# A helical minibinder against a bacterial alpha-2-macroglobulin MG10 domain

This site posed the problem of covering exposed aromatic side chains on a set of β-strands while accommodating the polar and charged groups around them. The target was a bacterial alpha-2-macroglobulin MG10 domain-containing protein from a bioreactor metagenome, possibly just one domain of it.

Target sequence: MDKVRSSGSALKAEKQLLVERIVDNRKTIFPINGQNINKAQQIVKKGDKIITRMVVTTDRNLEFVALKDNRAANLEPVNQLSGCNWKEQVIYYRTVKDASTQYFFNYLPKGTYVFEDEYYVNASGEFSGGTASIQCLYAPEFVGTSAGERLVVF

Starting binder, 82 residues: SKEMRKFMHAVADEVYRVGDISTEKTFKKLQKKVIKAYKKYDKNGDLSISKKELLKLLLKAYEKNDLVELLIDIMKAMRKNQ

Here is the predicted structure of the unmutated complex.
């Protein structure tokens, strides 16, 4: 009984890939796709650092929430340690796997949360940037999946 | 059920406390605590998962070093068997 892909806005995950650049001695974050005033800064090369930004939204307090970030095949986590983490006043367990990073929330209060992870680009080419999926395991009708995007590395 | 919820919180709390299961020692500690919680909350078969099935999931998590999958697999197993 977990066939509902989206229960409206009750539990959502959004994902965006960003590249970090130094512009005029300041860190600047650029989306790797979409409109940008400086396309040269969007060009991703082997060795670059990519930030995965996931925005999780829930309109109610939930328990036993699992968030899965399906990584592009050429992204290697900067932080490869699995374990307990604290961010935005939420405690979660993060597991780094070969093709994904998973997050388990024992409690996820009502709100909107931003989780970011960093990755090194280890190969050039054209890759699926991957999607994030999120599900409340105790009430599986609460499920969400992000849109996909493409990662092109020169 | 209320027992499933309590068991899952107990398992999750122990996962957070252990931190990782990269060694047999830390795995055995986790296994012992999870089985203790299982006996506490499965008095009348309330958890809808056998001890044998739970031990298989624990070994799978140890082999994969994946505590999030353990939590997901336990919850899915209990729900599927209801």
């Amino acid at each position: 009984m977990d066939k509902v892909r989206s229960s409206g806005s009750a539990l959502k995950a959004e994902k965006q890939l960003l590249v970090e650049r130094i512009v005029d001695n300041r860190k600047t974050i650029f989306p790797i796709n979409g409109q940008n005033i400086n396309k040269a800064q969007q060009i991703v090369k082997k060795g670059d650092k990519i930030i995965t930004r996931m925005v999780v939204t829930t309109d109610r307090n939930l328990e036993f929430v699992a968030l899965k970030d399906n990584r592009a095949a050429n992204l290697e986590p900067v932080n490869q340690l699995s374990g307990c983490n604290w961010k935005e006043q939420v405690i979660y367990y993060r597991t780094v796997k070969d093709a994904s990073t998973q997050y388990f929330f024992n409690y996820l209060p009502k709100g909107t949360y931003v989780f970011e992870d960093e990755y090194y680009v280890n190969a050039s080419g054209e890759f699926s940037g991957g999607t994030a999926s999120i599900q409340c395991l105790y009430a599986p009708e609460f499920v969400g999946t992000s849109a996909g995007e493409r990662l092109v590395v020169f | 059920s209320k027992e499933m919820r309590k068991f899952m919180h107990a398992v999750a709390d122990e996962v957070y406390r252990v931190g990782d299961i990269s060694t047999e020692k830390t795995f055995k500690k986790l296994q012992k605590k999870v089985i203790k919680a299982y006996k506490k909350y499965d008095k009348n078969g309330d958890l809808s998962i056998s001890k044998k099935e739970l031990l298989k999931l624990l070994l799978k998590a140890y082999e994969k070093n994946d505590l999030v999958e353990l939590l997901i697999d336990i919850m899915k197993a209990m729900r599927k068997n209801q």

All structures and outcomes here came from prediction rather than measurement. Each mutant was built on and compared with the reference, the best design up to that point. Residues belong to the binder unless marked as the target's.

## Helices 1 and 4 across the strands

The first mutant combined Met8Phe, Tyr16Ala and Arg79Leu. Met8 had rested on target Phe64 and Arg79 on target Pro140, while Tyr16 lay against target Cys84, Ile91, Tyr92 and Tyr93 and hydrogen-bonded to the backbone of target Phe104 and Asn106. Predicted affinity worsened. Phe8 additionally reached target Phe104, but Ala16 and Leu79 only grazed the surface. Emptying the space that Tyr16 had filled was a plausible cause.

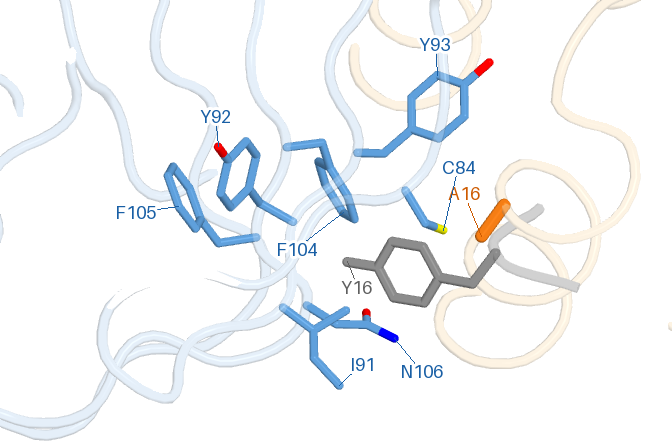
Tyr16Ala near target Cys84, Ile91, Tyr92 and Tyr93, with the old side chain gray, the new one orange and target residues blue. These views use one predicted model apiece and draw its polar contacts as dashes; a bond that most other predictions lack is treated as absent in the text.

His9Asn, Gly19Ala and Arg79Gln came next. His9 had hydrogen-bonded to target Glu63, Asn106 and Tyr107, the Gly19 backbone to target Tyr93, and Arg79 had touched target Pro140. The prediction placed this mutant far below the reference. No reliable pose emerged, leaving the responsible substitution unknown.

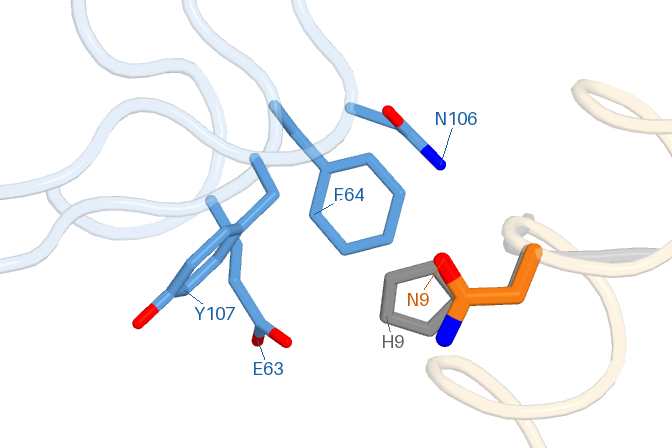
His9Asn with target Glu63, Phe64, Asn106 and Tyr107.

Arg5Gln and Ile72Phe replaced a salt bridge to target Glu63 and a side chain nestled against target Ala66 and Leu137. With both made, binding was expected to be much poorer. The binder could not be placed with confidence; lost charge pairing or a crowded ring could each have contributed.

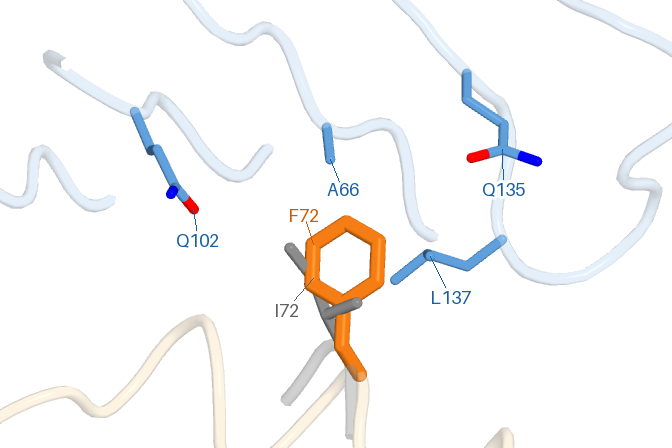
Ile72Phe with target Ala66, Gln102, Gln135 and Leu137.

## Positions outside the contact surface

Met4Ile and Arg17Ala changed helix 1 residues that had no lasting target contact. Modelled affinity improved, and both substitutions were carried forward. Ile4 brushed target Tyr138, Ala17 stayed clear, and His9 now packed against target Asn106. These small changes did not clearly explain the gain.

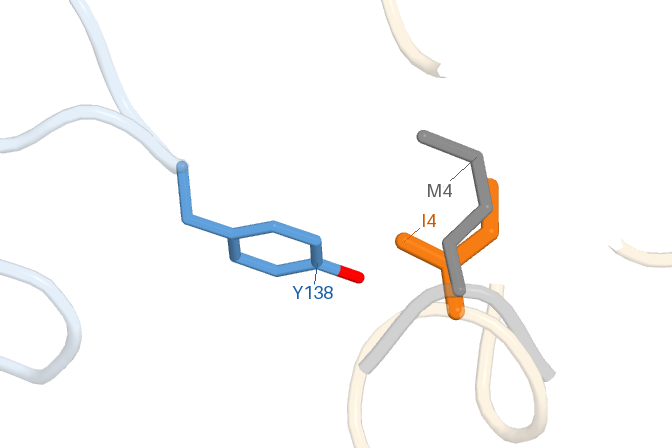
Met4Ile beside target Tyr138.

Ser48Gly, in a loop, and Leu57His, in helix 3, also altered residues without steady contacts. The calculation put the pair about level with the reference, which was retained. Neither new residue engaged the target, consistent with the neutral result, although His9 stopped packing on target Asn106.

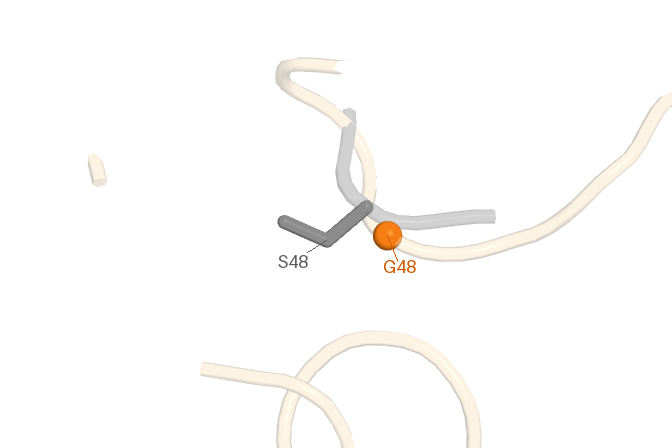
Ser48Gly, with no target residue close enough to draw.

## Around target Tyr93

Val15Trp was paired with Asn65Tyr. Val15 had packed against target Tyr93, and loop residue Asn65 had skimmed target Thr95. Binding was predicted to be much poorer. Both new rings hydrogen-bonded to target Tyr93, and Tyr65 reached target Ser82, but Ala12, Asp66 and Val68 each lost a packing contact. The added bulk may have disturbed how the helices sat.

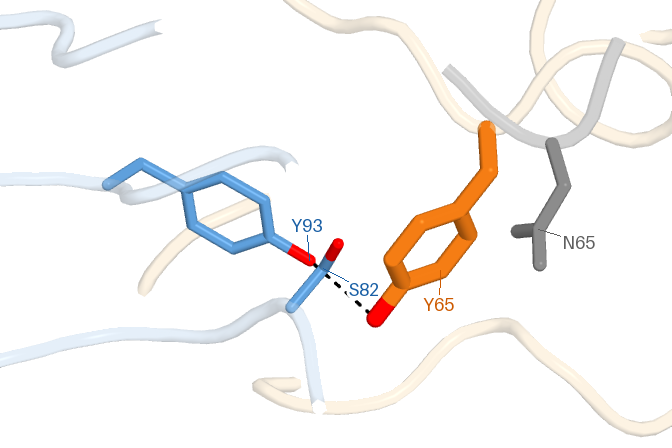
Asn65Tyr with target Ser82 and Tyr93.

Val15Leu and Asp20Leu again concerned target Tyr93, which Val15 contacted firmly and Asp20 only lightly. Computed affinity fell sharply. Both leucines made only glancing contact, and Val68 lost its hold on the same ring. Shape seemed to matter more here than added hydrophobicity.

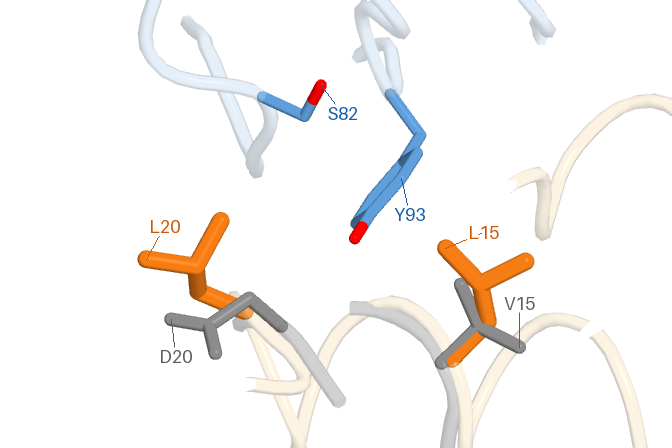
Asp20Leu and Val15Leu with target Ser82 and Tyr93.

## The nonpolar patch and polar contacts

Asp20Tyr accompanied Met75Arg. Asp20 had been at the fringe of target Tyr93, whereas Met75 sat among target Phe64, Leu137 and Tyr138. Modelling ranked the mutant far below the reference and gave no dependable pose. Forcing a charge into that nonpolar patch was a likely cost, though Tyr20 could not be excluded.

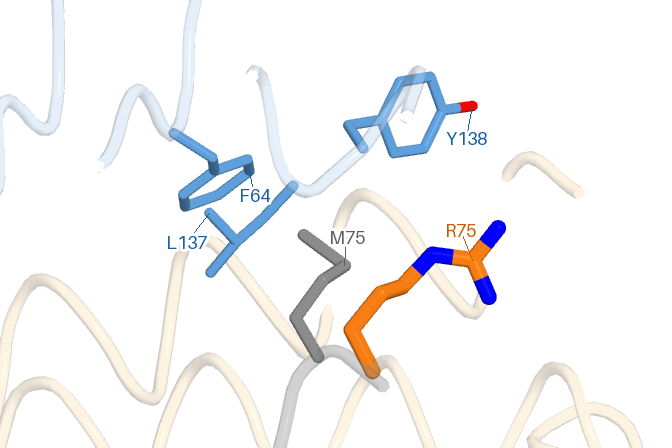
Met75Arg with target Phe64, Leu137 and Tyr138.

His9Lys and Tyr16Phe changed two hydrogen-bonding side chains, one linked to target Glu63 and Tyr107, the other to the backbone of target Phe104 and Asn106. Binding was expected to be poorer. Phe16 preserved the packing without the hydrogen bonds, and Lys9 merely brushed target Phe64 and Asn106. A flexible lysine apparently could not reproduce histidine's combined packing and bonding.

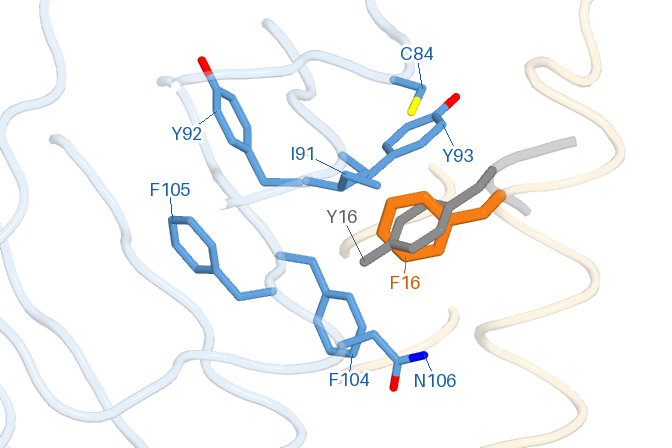
Tyr16Phe with target Ile91, Tyr93, Phe104 and Asn106.

Asp13Asn and Asp66Asn neutralized two acids. Asp13 had grazed target Asn106, while Asp66 lay on target Thr95 and Lys97, forming a salt bridge with the latter. Predicted affinity improved, making this the reference. Asn13 remained peripheral, Asn66 kept the packing without the bridge, and Val68 gained contact with target Tyr103. The bridge seemed dispensable, perhaps because exposed ion pairs compete with water.

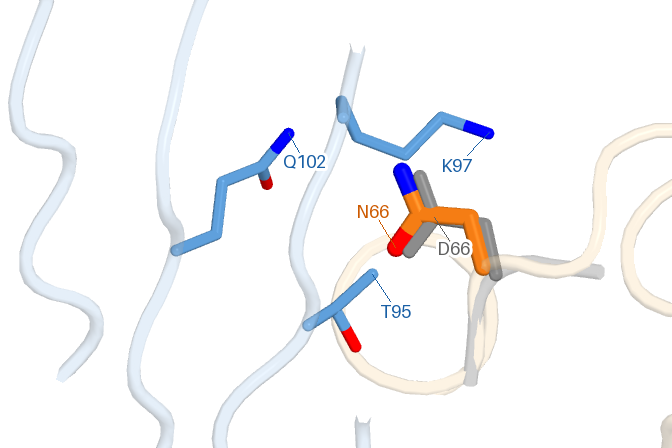
Asp66Asn with target Thr95, Lys97 and Gln102.

## Helix 1 and the opposite loop

Arg5Thr and Val15Ala shortened the partners of target Glu63 and Tyr93, respectively. The prediction put this mutant far below the reference. Thr5 hydrogen-bonded to target Tyr138 but offered no salt bridge, Ala15 scarcely reached target Tyr93, and His9 lost target Tyr107. Helix 1 had probably loosened at both sites.

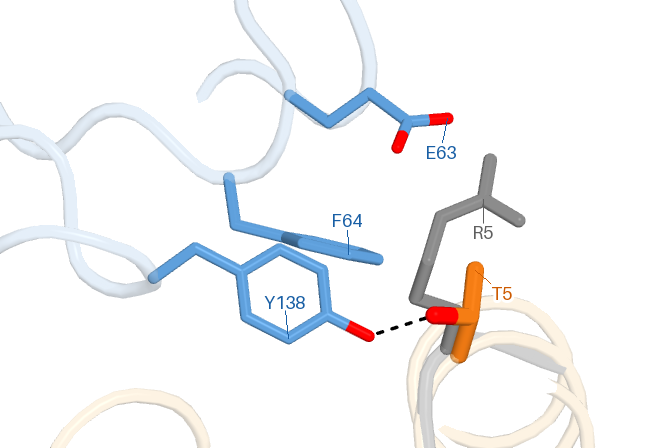
Arg5Thr with target Glu63, Phe64 and Tyr138.

Asn13His, Tyr16Met and Lys64Ile were tested together. Asn13 had brushed target Asn106, Tyr16 had packed and hydrogen-bonded as before, and the Lys64 backbone had bonded to target Lys97. Binding was expected to be comparable, so the reference stood. His13 lost contact, Ile64 kept the backbone bond, and Asn66 gained a hydrogen bond to target Gln102. Met16 still covered target Cys84, Ile91, Tyr92 and Tyr93, suggesting that nonpolar filling could suffice in this combination.

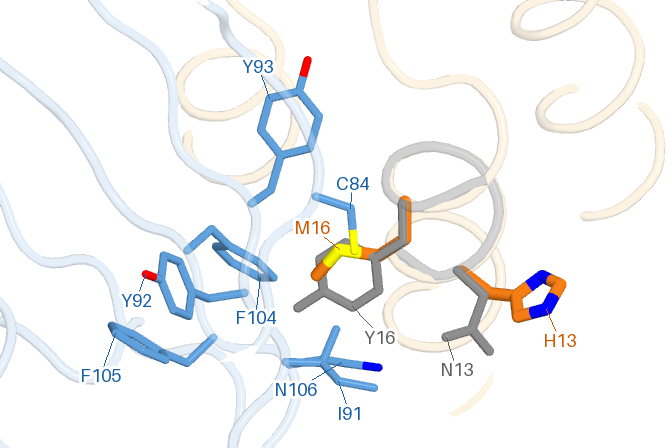
Tyr16Met and Asn13His with target Cys84, Ile91, Tyr93 and Asn106.

Arg5Lys, Val15Ile and Asn66Ser conservatively replaced residues touching target Glu63, Tyr93 and Thr95/Lys97, respectively. Modelled affinity dropped steeply. Lys5 retained the salt bridge and Ile15 the packing, while Ser66 lost target Thr95 and Val68 lost target Tyr103. These modest differences did not account for so large a fall.

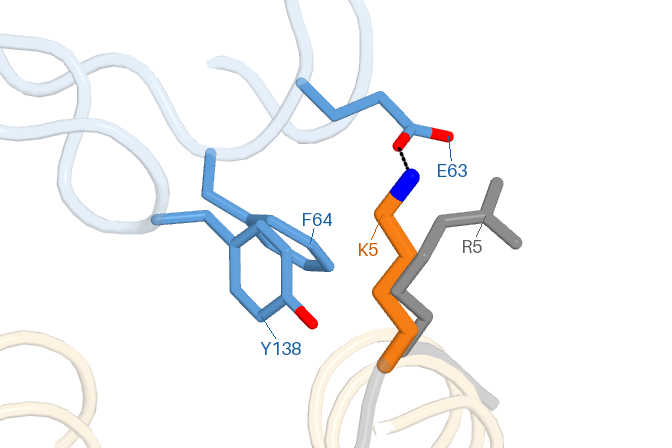
Arg5Lys with target Glu63, Phe64 and Tyr138.

## Along helix 4

Asp46Ala, Asn65Gln and Leu71Met were combined. Asp46 had no steady contact, Asn65 had skimmed target Thr95 and Lys97, and Leu71 had rested on target Phe104. The calculation placed the mutant above the reference, and all three were carried forward. The new residues kept the same partners, while Tyr16 lost its bond to the target Phe104 backbone. Flexible methionine may have fitted that ring better, but the contacts did not establish this.

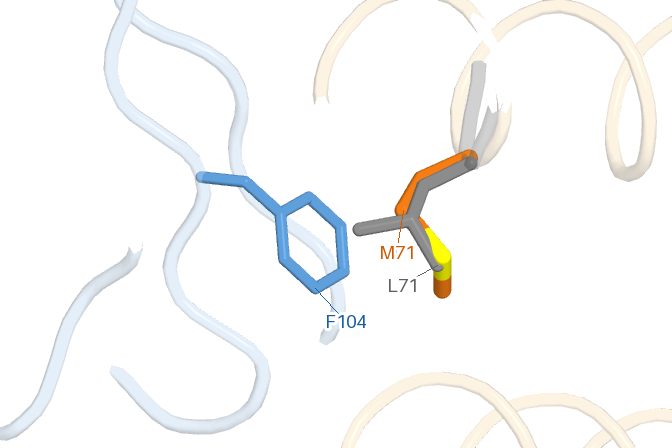
Leu71Met beside target Phe104.

Ser1Tyr, Leu67Lys and Met75Lys altered a residue whose backbone bonded to target Tyr138, one packed against target Tyr93, and one in the patch around target Leu137. Binding was predicted to be much poorer, and no trustworthy pose was found. Burying two lysine charges against nonpolar surfaces was the likeliest explanation.

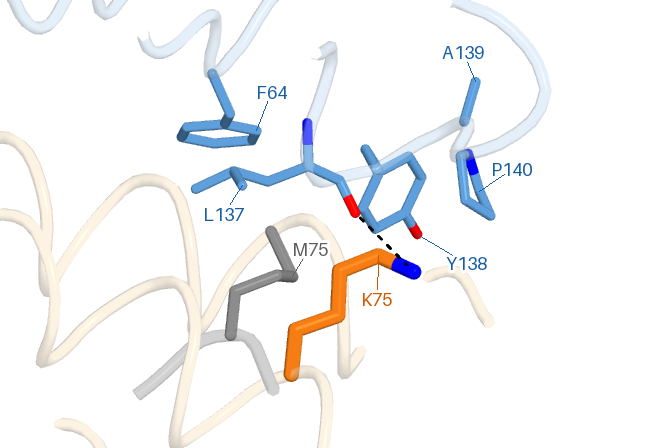
Met75Lys with target Phe64, Leu137, Tyr138 and Pro140.

Ile4Met, Tyr16Phe and Met71Leu changed residues that had touched target Tyr138, the Cys84 and Asn106 region, and Phe104, respectively. Computed affinity worsened. Met4 lost its light contact, Phe16 packed without hydrogen bonds, and Leu71 still met target Phe104. The missing hydroxyl could not simply be blamed, since Met16 had been tolerated and two earlier substitutions were reversed here.

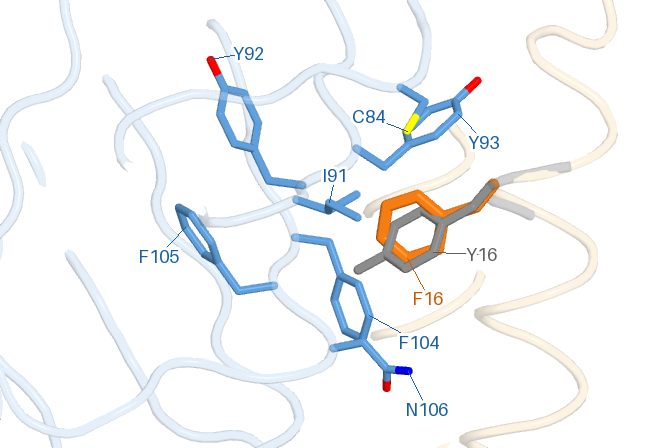
Tyr16Phe with target Cys84, Tyr93, Phe104 and Asn106.

## The complete interface

The best design carried Met4Ile, Asp13Asn, Arg17Ala, Asp46Ala, Asn65Gln, Asp66Asn and Leu71Met. Its predicted binding was far better than the starting binder's, with a confidently modelled interface.

Final sequence: SKEIRKFMHAVANEVYAVGDISTEKTFKKLQKKVIKAYKKYDKNGALSISKKELLKLLLKAYEKQNLVELMIDIMKAMRKNQ

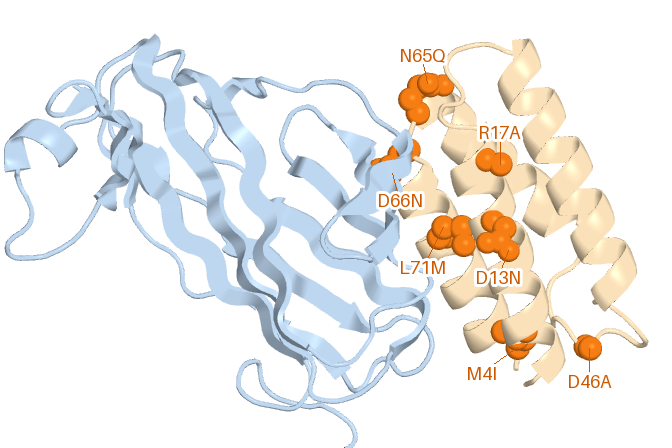
The final complex, with the target pale blue, the binder pale orange and side chains differing from the start as orange spheres.

## What the target wanted

No substitution was tested alone, so preferences at single positions remained inferences. On helix 1, the predictions favored Arg5 opposite target Glu63, His9 bridging target Glu63 and Tyr107, and compact Val15 against target Tyr93. Every mutant altering one of these ranked lower. Position 16 favored a large side chain over target Cys84 and Ile91: tyrosine, or methionine in one combination, whereas mutants with alanine or phenylalanine fell back.

On helix 4, the predictions favored nonpolar residues: Leu67 and Val68 at target Tyr93, Met71 at target Phe104, and Ile72 and Met75 around target Leu137. Neutral amides suited positions 13, 65 and 66 at the rim. The predictions argued against positive charges at 67 and 75, added bulk at 15, 20 and 72, and aromatic rings at 65.